# Fitting a nanobody to urease subunit gamma

The target is urease subunit gamma from Haemophilus influenzae: MHLTSREQEKLMLFLAGELAAKRKARGVKLNYPETIAYIASHLQEAARDGMSVAEVMQYGSTLLTVDDVMEGVAEMVHEVQIEATFPDGTKLVTVHNPIR

The starting nanobody is: EVQLVESGGRLVRTGGSLRLSCAASGFTGEPVMLGWFRQAPGKEREVVAAILPRLGDTWHADFVKGRFTISRDNAKNTVYLQMNSLKPEDTAVYYCAARVRGPSDEIEEYWGQGTQVTVSS

In silico complex, binder last:
């Protein structure tokens, strides 16, 4: 089976997010790329599971706290954006300042 | 067929606590989302809290964070919403909802009848 470039990107994001999740579960504070991958992959899965744009945005702001990430990372992550398909079309979803 | 029956809504004083229950039945597989929504008069229905079983997550809307807790008893197929520190702004009809993935990969959405929560000053 051939995957489009977009499908390959989503698969890579999922894998990066799963690695970040395993590290978080071990008590590792996430660095910047792990934080982006963790948040974005959770947003993608939530959208795939039928959450609306508004619900995904609210969910995204609950995923990580400042204690879950390395010092300074919360301030570096100004937003996380994904492209996801919803019943009424493919849309960009942006979660601003997702880490408290 | 999927059926959702809410119970537990009543009149409570500001600062009080209340636990809502949603008896769920008829699922042919694991739902993709179980949640509580609310609708105040003249307002749009809004999500309060949800369980995402495939992701292993629960989450709560910012306006209830720290006050409400969603939980699930899988053995009883029951979803709960523990509501603490109630405010008059929490007055609404509360709905239980479930989303399931259908045979053609479509999302099917089911709603309960709603239970009224009224928080007096």
């Amino acid at each position: 089976m051939h995957l489009t470039s977009r499908e390959q990107e989503k698969l890579m994001l999922f894998l990066a997010g799963e690695l970040a999740a395993k590290r978080k579960a071990r008590g590792v504070k996430l660095n910047y790329p792990e934080t982006i991958a963790y948040i974005a992959s959770h947003l993608q899965e939530a959208a795939r599971d039928g959450m609306s744009v508004a619900e995904v945005m609210q969910y995204g702001s609950t995923l990580l706290t400042v204690d879950d990430v390395m010092e300074g990372v919360a301030e570096m992550v100004h937003e996380v954006q994904i492209e996801a398909t919803f019943p009424d079309g493919t849309k960009l979803v942006t979660v601003h300042n997702p880490i408290r | 067929e999927v059926q959702l029956v809410e119970s537990g809504g009543r009149l409570v004083r500001t600062g009080g606590s209340l636990r809502l229950s949603c008896a769920a039945s008829g699922f042919t597989g694991e739902p993709v989302m179980l949640g509580w929504f609310r609708q105040a008069p003249g307002k749009e229905r809004e999500v309060v809290a949800a369980i995402l079983p495939r992701l292993g997550d629960t989450w709560h809307a910012d306006f209830v964070k720290g006050r409400f807790t969603i939980s699930r008893d899988n053995a009883k197929n029951t979803v709960y919403l523990q509501m603490n520190s109630l405010k008059p702004e929490d007055t609404a009809v509360y709905y239980c909802a479930a989303r399931v993935r259908g045979p053609s990969d479509e999302i099917e959405e089911y709603w309960g009848q709603g239970t009224q929560v009224t928080v007096s000053s």

Residues are numbered sequentially along each chain, not by an antibody scheme. All structures and binding effects here are computed, not measured.

The site is a mostly helical patch running roughly from target Glu45 to Leu63, with Arg100 nearby. It offers charges at Glu45, Arg48, Asp49 and Glu55, a short loop at Gly50 and Met51, and packing surface on Met51 and Tyr59. The nanobody faces it with its three binding loops, CDR1 to CDR3, and part of its framework.

## 1. What do Pro53 to Ile and Arg54 to Thr do in CDR2?

Result: Predicted affinity increases, and this candidate becomes the working design.

Binder Arg54 packs against target Asp49 and forms a salt bridge with it, whereas the shorter Thr54 offers a hydrogen bond. Position 53 has no lasting target contact either way, though removing proline may let the loop settle differently. Neither substitution can take the credit alone.

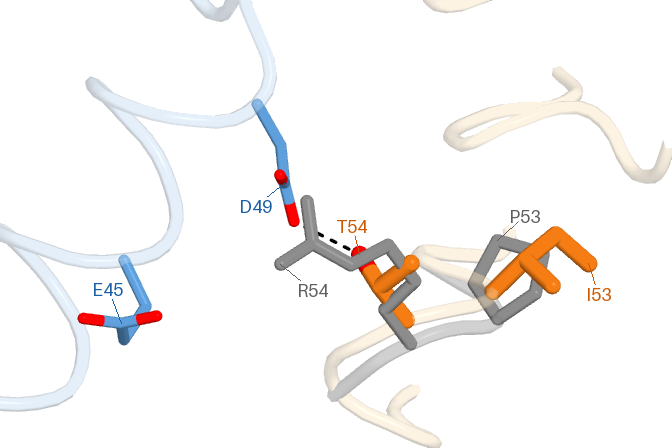
Arg54 to Thr and Pro53 to Ile near target Glu45 and Asp49, with old side chains gray, new ones orange and target residues blue. In every panel, a dashed line is a polar contact in that particular model; the text goes by what most predictions agree on, which may be fewer bonds.

## 2. What about Met33 to Ser with Arg99 to Lys?

Result: The pair comes out ahead in the prediction and is carried forward.

In CDR3, Lys99 keeps arginine's salt bridge to target Glu55 and hydrogen bond to the Gly50 backbone, and adds packing against Gly50. Position 33, in CDR1, has no stable contact before or after. Framework Phe37 and Val47 gain packing against target Glu55, and binder Asp62 gains a hydrogen bond to target Ser61, while binder Leu55 leaves target Tyr59. The nanobody may be seating itself a little differently.

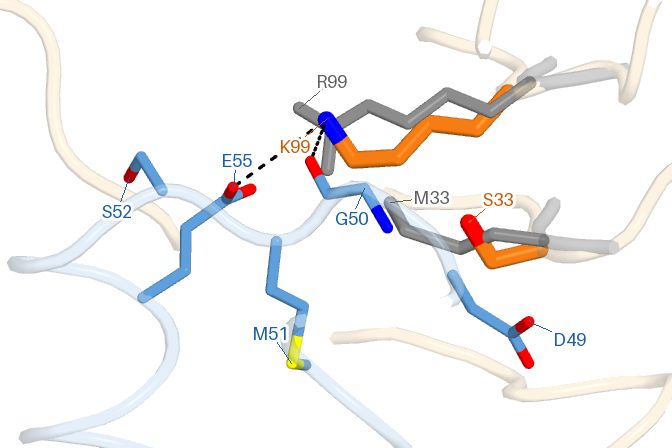
Arg99 to Lys and Met33 to Ser beside target Asp49, Gly50, Met51 and Glu55.

## 3. How do Leu55 to Arg and Ile107 to Trp fare?

Result: The candidate is far less likely to bind, by the model, and is dropped.

In the working design, Leu55 rests against target Glu45 and Ala46, and Ile107 against target Asp49 and Gly50. The candidate cannot be placed reliably, so its contacts are unknown. Tryptophan may be too bulky so near the target backbone, or arginine may be a poor replacement for leucine's compact packing.

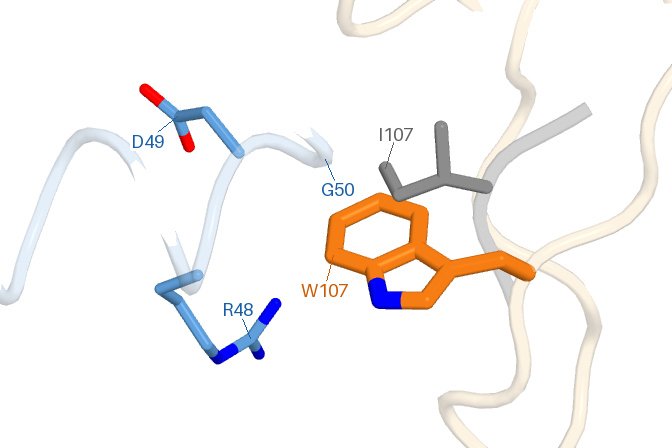
Ile107 to Trp with target Arg48, Asp49 and Gly50.

## 4. What follows from Arg101 to Glu and Ile107 to Gln?

Result: Predicted affinity decreases sharply, and the working design stands.

Binder Arg101 forms a salt bridge with target Asp49 and a hydrogen bond to the Arg48 backbone, despite lying near that residue's positive charge. Glutamate would plausibly repel Asp49, while glutamine makes the packing residue at 107 polar. With no dependable model of the new complex, both explanations are inferences.

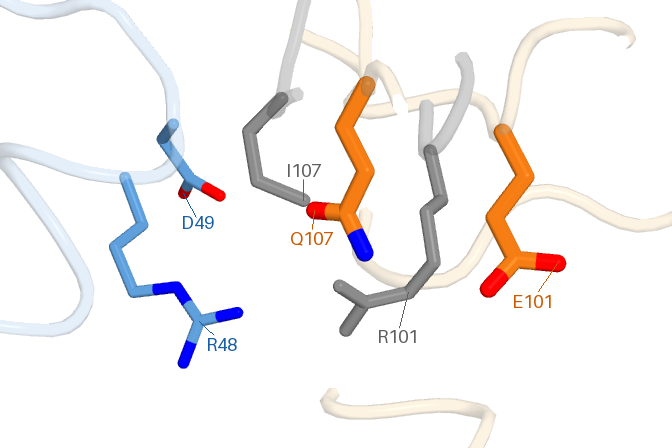
Ile107 to Gln and Arg101 to Glu near target Arg48 and Asp49, with the old binder overlaid on the new pose.

## 5. What happens with Ser33 to Met and Asp57 to His?

Result: The pair is predicted to be very damaging and is not kept.

His57 preserves aspartate's hydrogen bond to target Tyr59 but packs against target His42 instead of that ring. Met33 reaches target Met51. Among other shifts, binder Trp59 loses target Thr62 and binder Asp62 loses target Ser61. The larger side chains may make their new contacts at the expense of the overall fit.

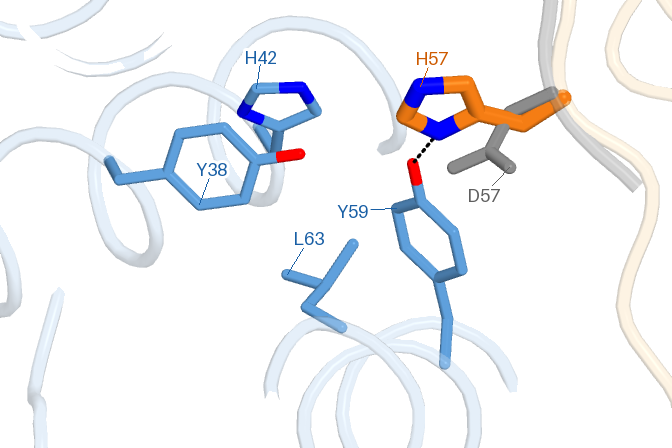
Asp57 to His among target Tyr38, His42, Tyr59 and Leu63.

## 6. Does Gly56 to Arg make a difference?

Result: Predicted affinity is about unchanged, so Gly56 stays.

Neither residue holds a target contact from this CDR2 position. Neighbouring Leu55, Asp57 and Trp59 each lose some packing, and binder Glu109 approaches the like-charged target Glu55, with little apparent net effect.

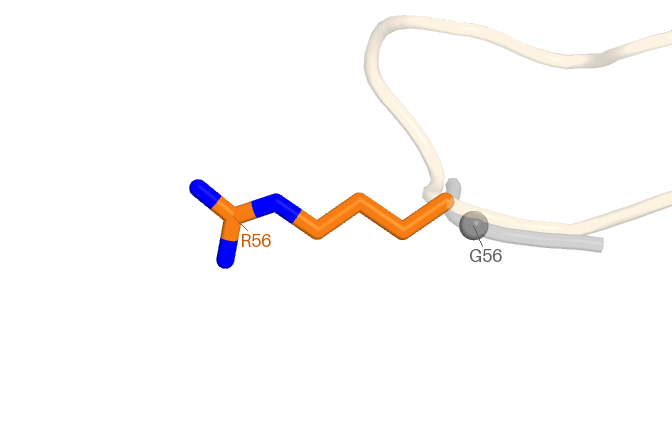
Gly56 to Arg, with no target residue near enough to draw.

## 7. And Thr58 to Ile?

Result: It is predicted to be tolerated, without a gain, and is not adopted.

Binder position 58 lies between two contact residues, but neither side chain engages the target. Some nearby packing and the bond from binder Asp62 to target Ser61 lapse. The added hydrophobic surface presumably has nothing on the target to bury against.

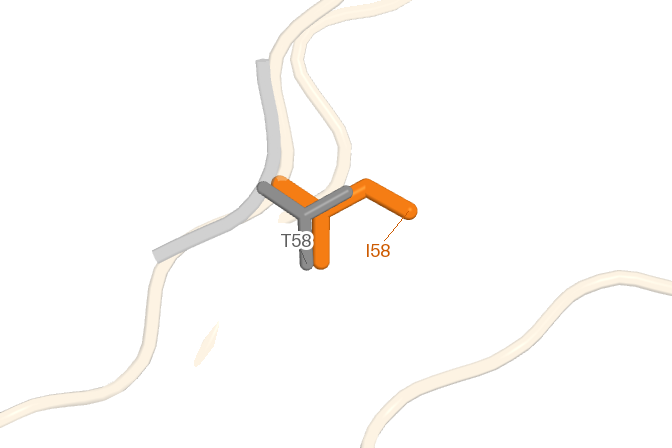
Thr58 to Ile, with no target residue in drawing range.

## 8. What comes of Trp59 to Ser and Lys99 to Tyr?

Result: The candidate comes out far behind in the prediction and is set aside.

Binder Trp59 spreads across target Met51, Gln58, Tyr59 and Thr62, a surface serine is too small to cover. Tyrosine at 99 gives up the charge that pairs with target Glu55. Either loss could explain why no reliable binding arrangement emerges.

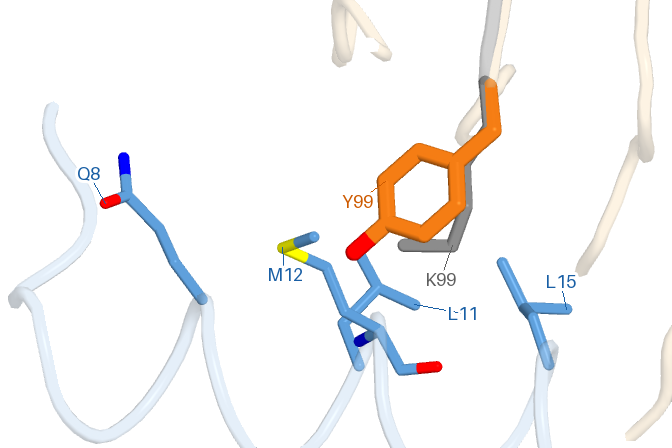
Lys99 to Tyr near target Gln8, Leu11, Met12 and Leu15, with the old binder overlaid on the new pose.

## 9. How about Thr54 to Ser with Thr58 to Asp?

Result: The prediction comes out about level, and both threonines remain.

Ser54 keeps the hydrogen bond to target Asp49, suggesting that threonine's methyl group is dispensable. Asp58 finds no steady partner. A few surrounding contacts fade and like charges draw closer, including binder Lys65 and target Arg100, without an evident penalty.

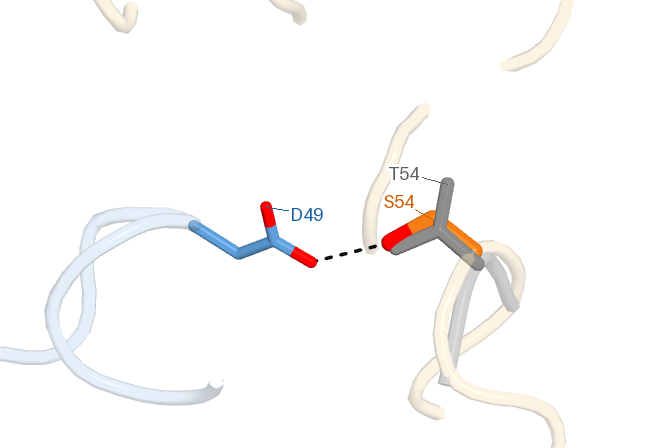
Thr54 to Ser beside target Asp49.

## 10. What do Gly56 to Arg, Gly102 to Leu and Glu109 to Thr do together?

Result: Predicted affinity increases slightly, and all three enter the working design.

Binder Glu109 only grazes target Gly50, and none of the new residues makes a lasting contact. Binder Leu55 also loses target Ala46, so the contacts do not explain the gain. Replacing glycines might stiffen the loops, and removing a negative charge might suit this acidic patch.

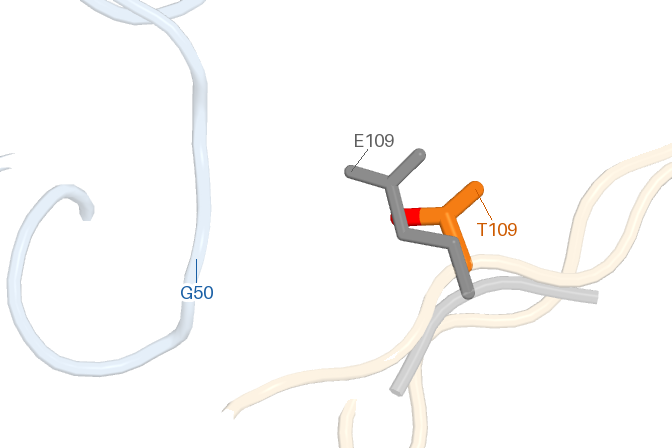
Glu109 to Thr near target Gly50.

## 11. Where do Ser33 to Glu and Thr58 to Ile lead?

Result: They are predicted to destabilize the complex severely and are discarded.

Neither original residue has a steady target contact, and the candidate's placement is uncertain. Because Ile58 alone is tolerated in candidate 7, suspicion falls on Glu33. It may crowd the interface or bring negative charge too near target Glu55.

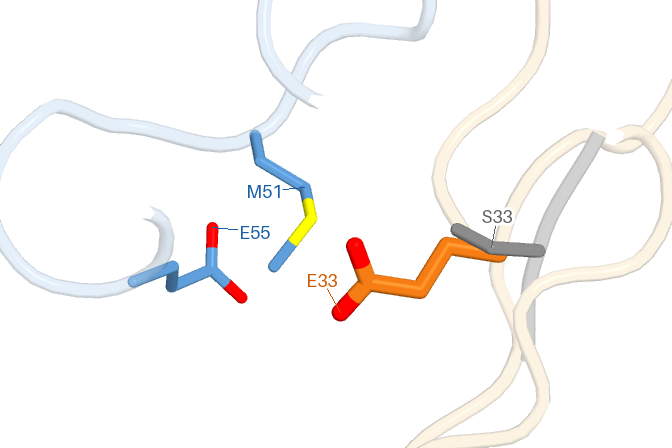
Ser33 to Glu with target Met51 and Glu55.

## 12. Does Gly29 to Ser make a difference?

Result: It is predicted to be slightly advantageous and is carried forward.

This CDR1 position makes no persistent target contact in either form. Serine may restrict the loop's flexibility, but the contacts offer no explanation.

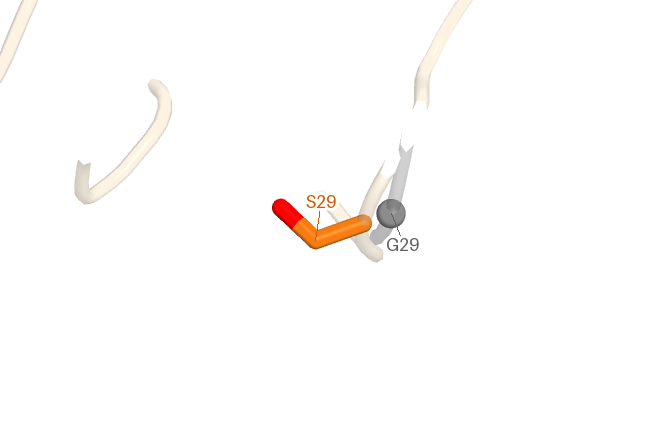
Gly29 to Ser, with no target residue close enough to show.

## 13. How do Leu52 to Ile and Trp59 to Met compare?

Result: The candidate is less likely to bind, by the model, and is not kept.

Ile52 packs against target Met51 and Tyr59, as leucine does. Met59 still reaches target Gln58, Tyr59 and Thr62 but loses Met51. Binder Leu55 and Asp57 gain packing against target Tyr59, while binder Lys65 nears the like-charged target Arg100. Losing tryptophan's broad ring is a plausible cause, although the new branching at 52 may contribute.

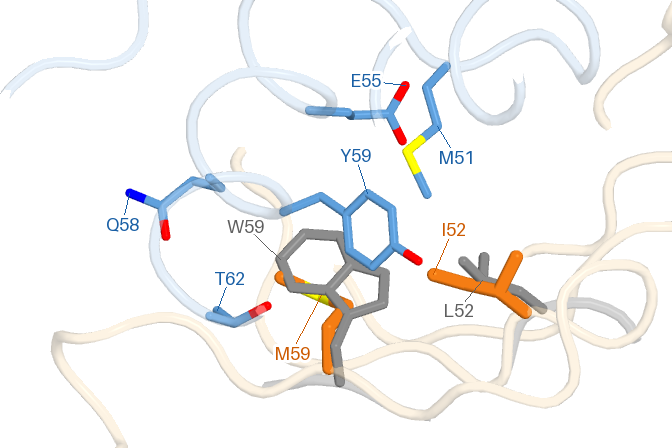
Trp59 to Met and Leu52 to Ile against target Met51, Gln58, Tyr59 and Thr62.

## 14. What about Lys99 to Val and Arg101 to Trp?

Result: Predicted affinity decreases steeply, leaving the working design as it is.

These substitutions remove the CDR3 charges that pair with target Glu55 and Asp49. Hydrophobic side chains cannot replace those salt bridges, which probably accounts for the absence of a convincing bound pose.

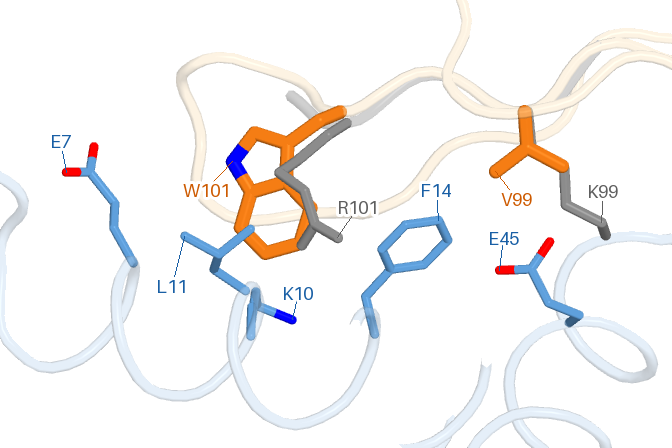
Arg101 to Trp and Lys99 to Val near target Glu7, Lys10, Leu11, Phe14 and Glu45, with the old binder overlaid on the new pose.

## 15. What happens with Lys99 to Arg and Glu106 to Ser?

Result: The candidate is about as likely to bind, by the model, and is not adopted.

Arg99 reproduces lysine's contacts with target Gly50 and Glu55, and position 106 has no steady partner either way. Contacts with target Ser61 and Thr62 slip. Either positive residue seems to serve at 99, which hints that Ser33 matters more in candidate 2.

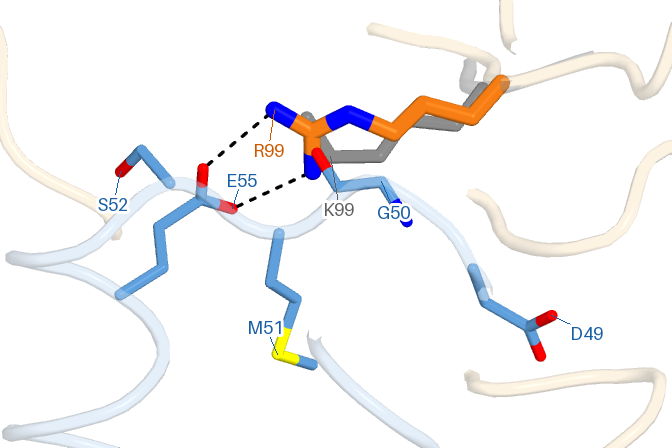
Lys99 to Arg beside target Asp49, Gly50, Met51 and Glu55.

## 16. What does Thr54 to Arg do on its own?

Result: The reversal is predicted to be roughly neutral, so Thr54 stays.

Arg54 trades the hydrogen bond to target Asp49 for packing there and salt bridges to both Asp49 and Glu45. The cost of ordering and desolvating a long charged side chain may offset those bridges. This also suggests, without proving, a role for Ile53 in candidate 1.

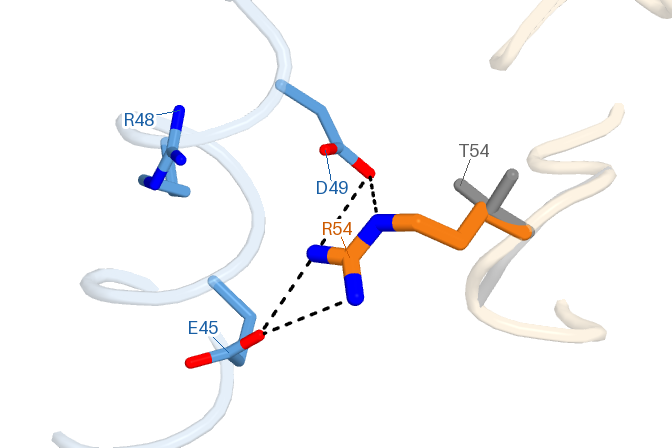
Thr54 to Arg with target Glu45, Arg48 and Asp49.

## 17. How do Asp57 to Val and Arg101 to Gln fare?

Result: The pair is predicted to be highly damaging and is dropped.

Valine cannot make the side-chain hydrogen bond to target Tyr59, and neutral glutamine cannot form a salt bridge with target Asp49. No trustworthy pose is available, and either loss may be responsible.

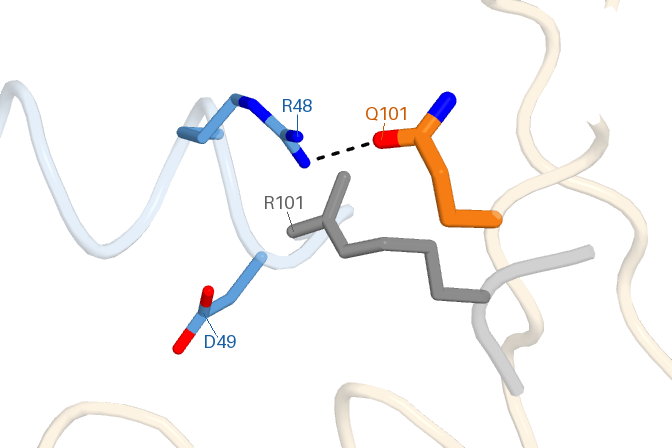
Arg101 to Gln near target Arg48 and Asp49.

## 18. What follows from Ser33 to Met and Leu102 to Gly?

Result: The candidate falls far behind in the prediction, and neither reversal is kept.

Met33 adds packing against target Asp49 and Met51, while position 102 stays out of steady contact. Binder Leu55 and Arg101 gain packing too, but framework Phe37, Val47 and Asp62 lose their respective contacts with target Glu55, Gln58 and Ser61. Together with candidates 2 and 5, this suggests that methionine at 33 props the framework away from the target, although it is never tested alone.

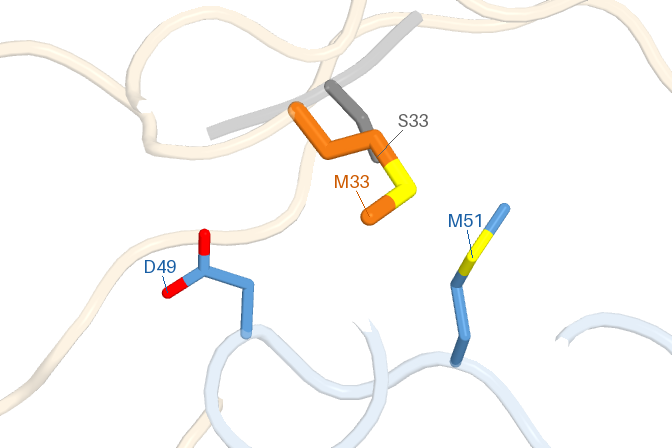
Ser33 to Met against target Asp49 and Met51.

## What does this target want from a binder?

The best design overall is candidate 12: EVQLVESGGRLVRTGGSLRLSCAASGFTSEPVSLGWFRQAPGKEREVVAAILITLRDTWHADFVKGRFTISRDNAKNTVYLQMNSLKPEDTAVYYCAAKVRLPSDEIETYWGQGTQVTVSS

It carries Gly29 to Ser, Met33 to Ser, Pro53 to Ile, Arg54 to Thr, Gly56 to Arg, Arg99 to Lys, Gly102 to Leu and Glu109 to Thr. It comes out far ahead of the starting nanobody in the prediction, with a confidently modelled interface.

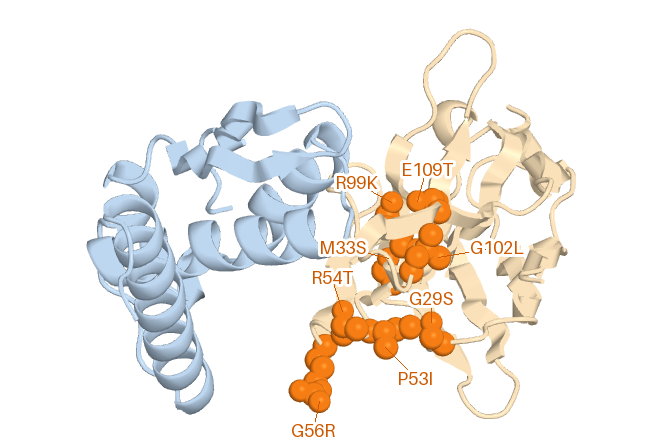
The final complex, with the target pale blue, the binder pale orange and side chains that differ from the start as orange spheres.

The predictions favor positive CDR3 residues facing the target's acids: Lys or Arg at 99 for Glu55, and Arg at 101 for Asp49, each also bonding to the target backbone. Beside them, binder Asp105 pairs with target Arg48, and Ile107 lies against target Asp49 and Gly50.

In CDR2, they favor Leu52 and the broad Trp59 over target Met51 and Tyr59, with Asp57 hydrogen bonding to that tyrosine. Binder position 54 can meet target Asp49 with Thr, Ser or Arg, and 56 and 58 tolerate the alternatives tried. A small serine at 33 appears to help framework Phe37, Val47 and Asp62 reach the target.

The predictions disfavor candidates that enlarge binder position 33, remove the positive charge at 99 or 101, shrink Trp59, or replace Leu55, Asp57 or Ile107. These warnings all come from paired substitutions, so the blame on any single position remains an inference.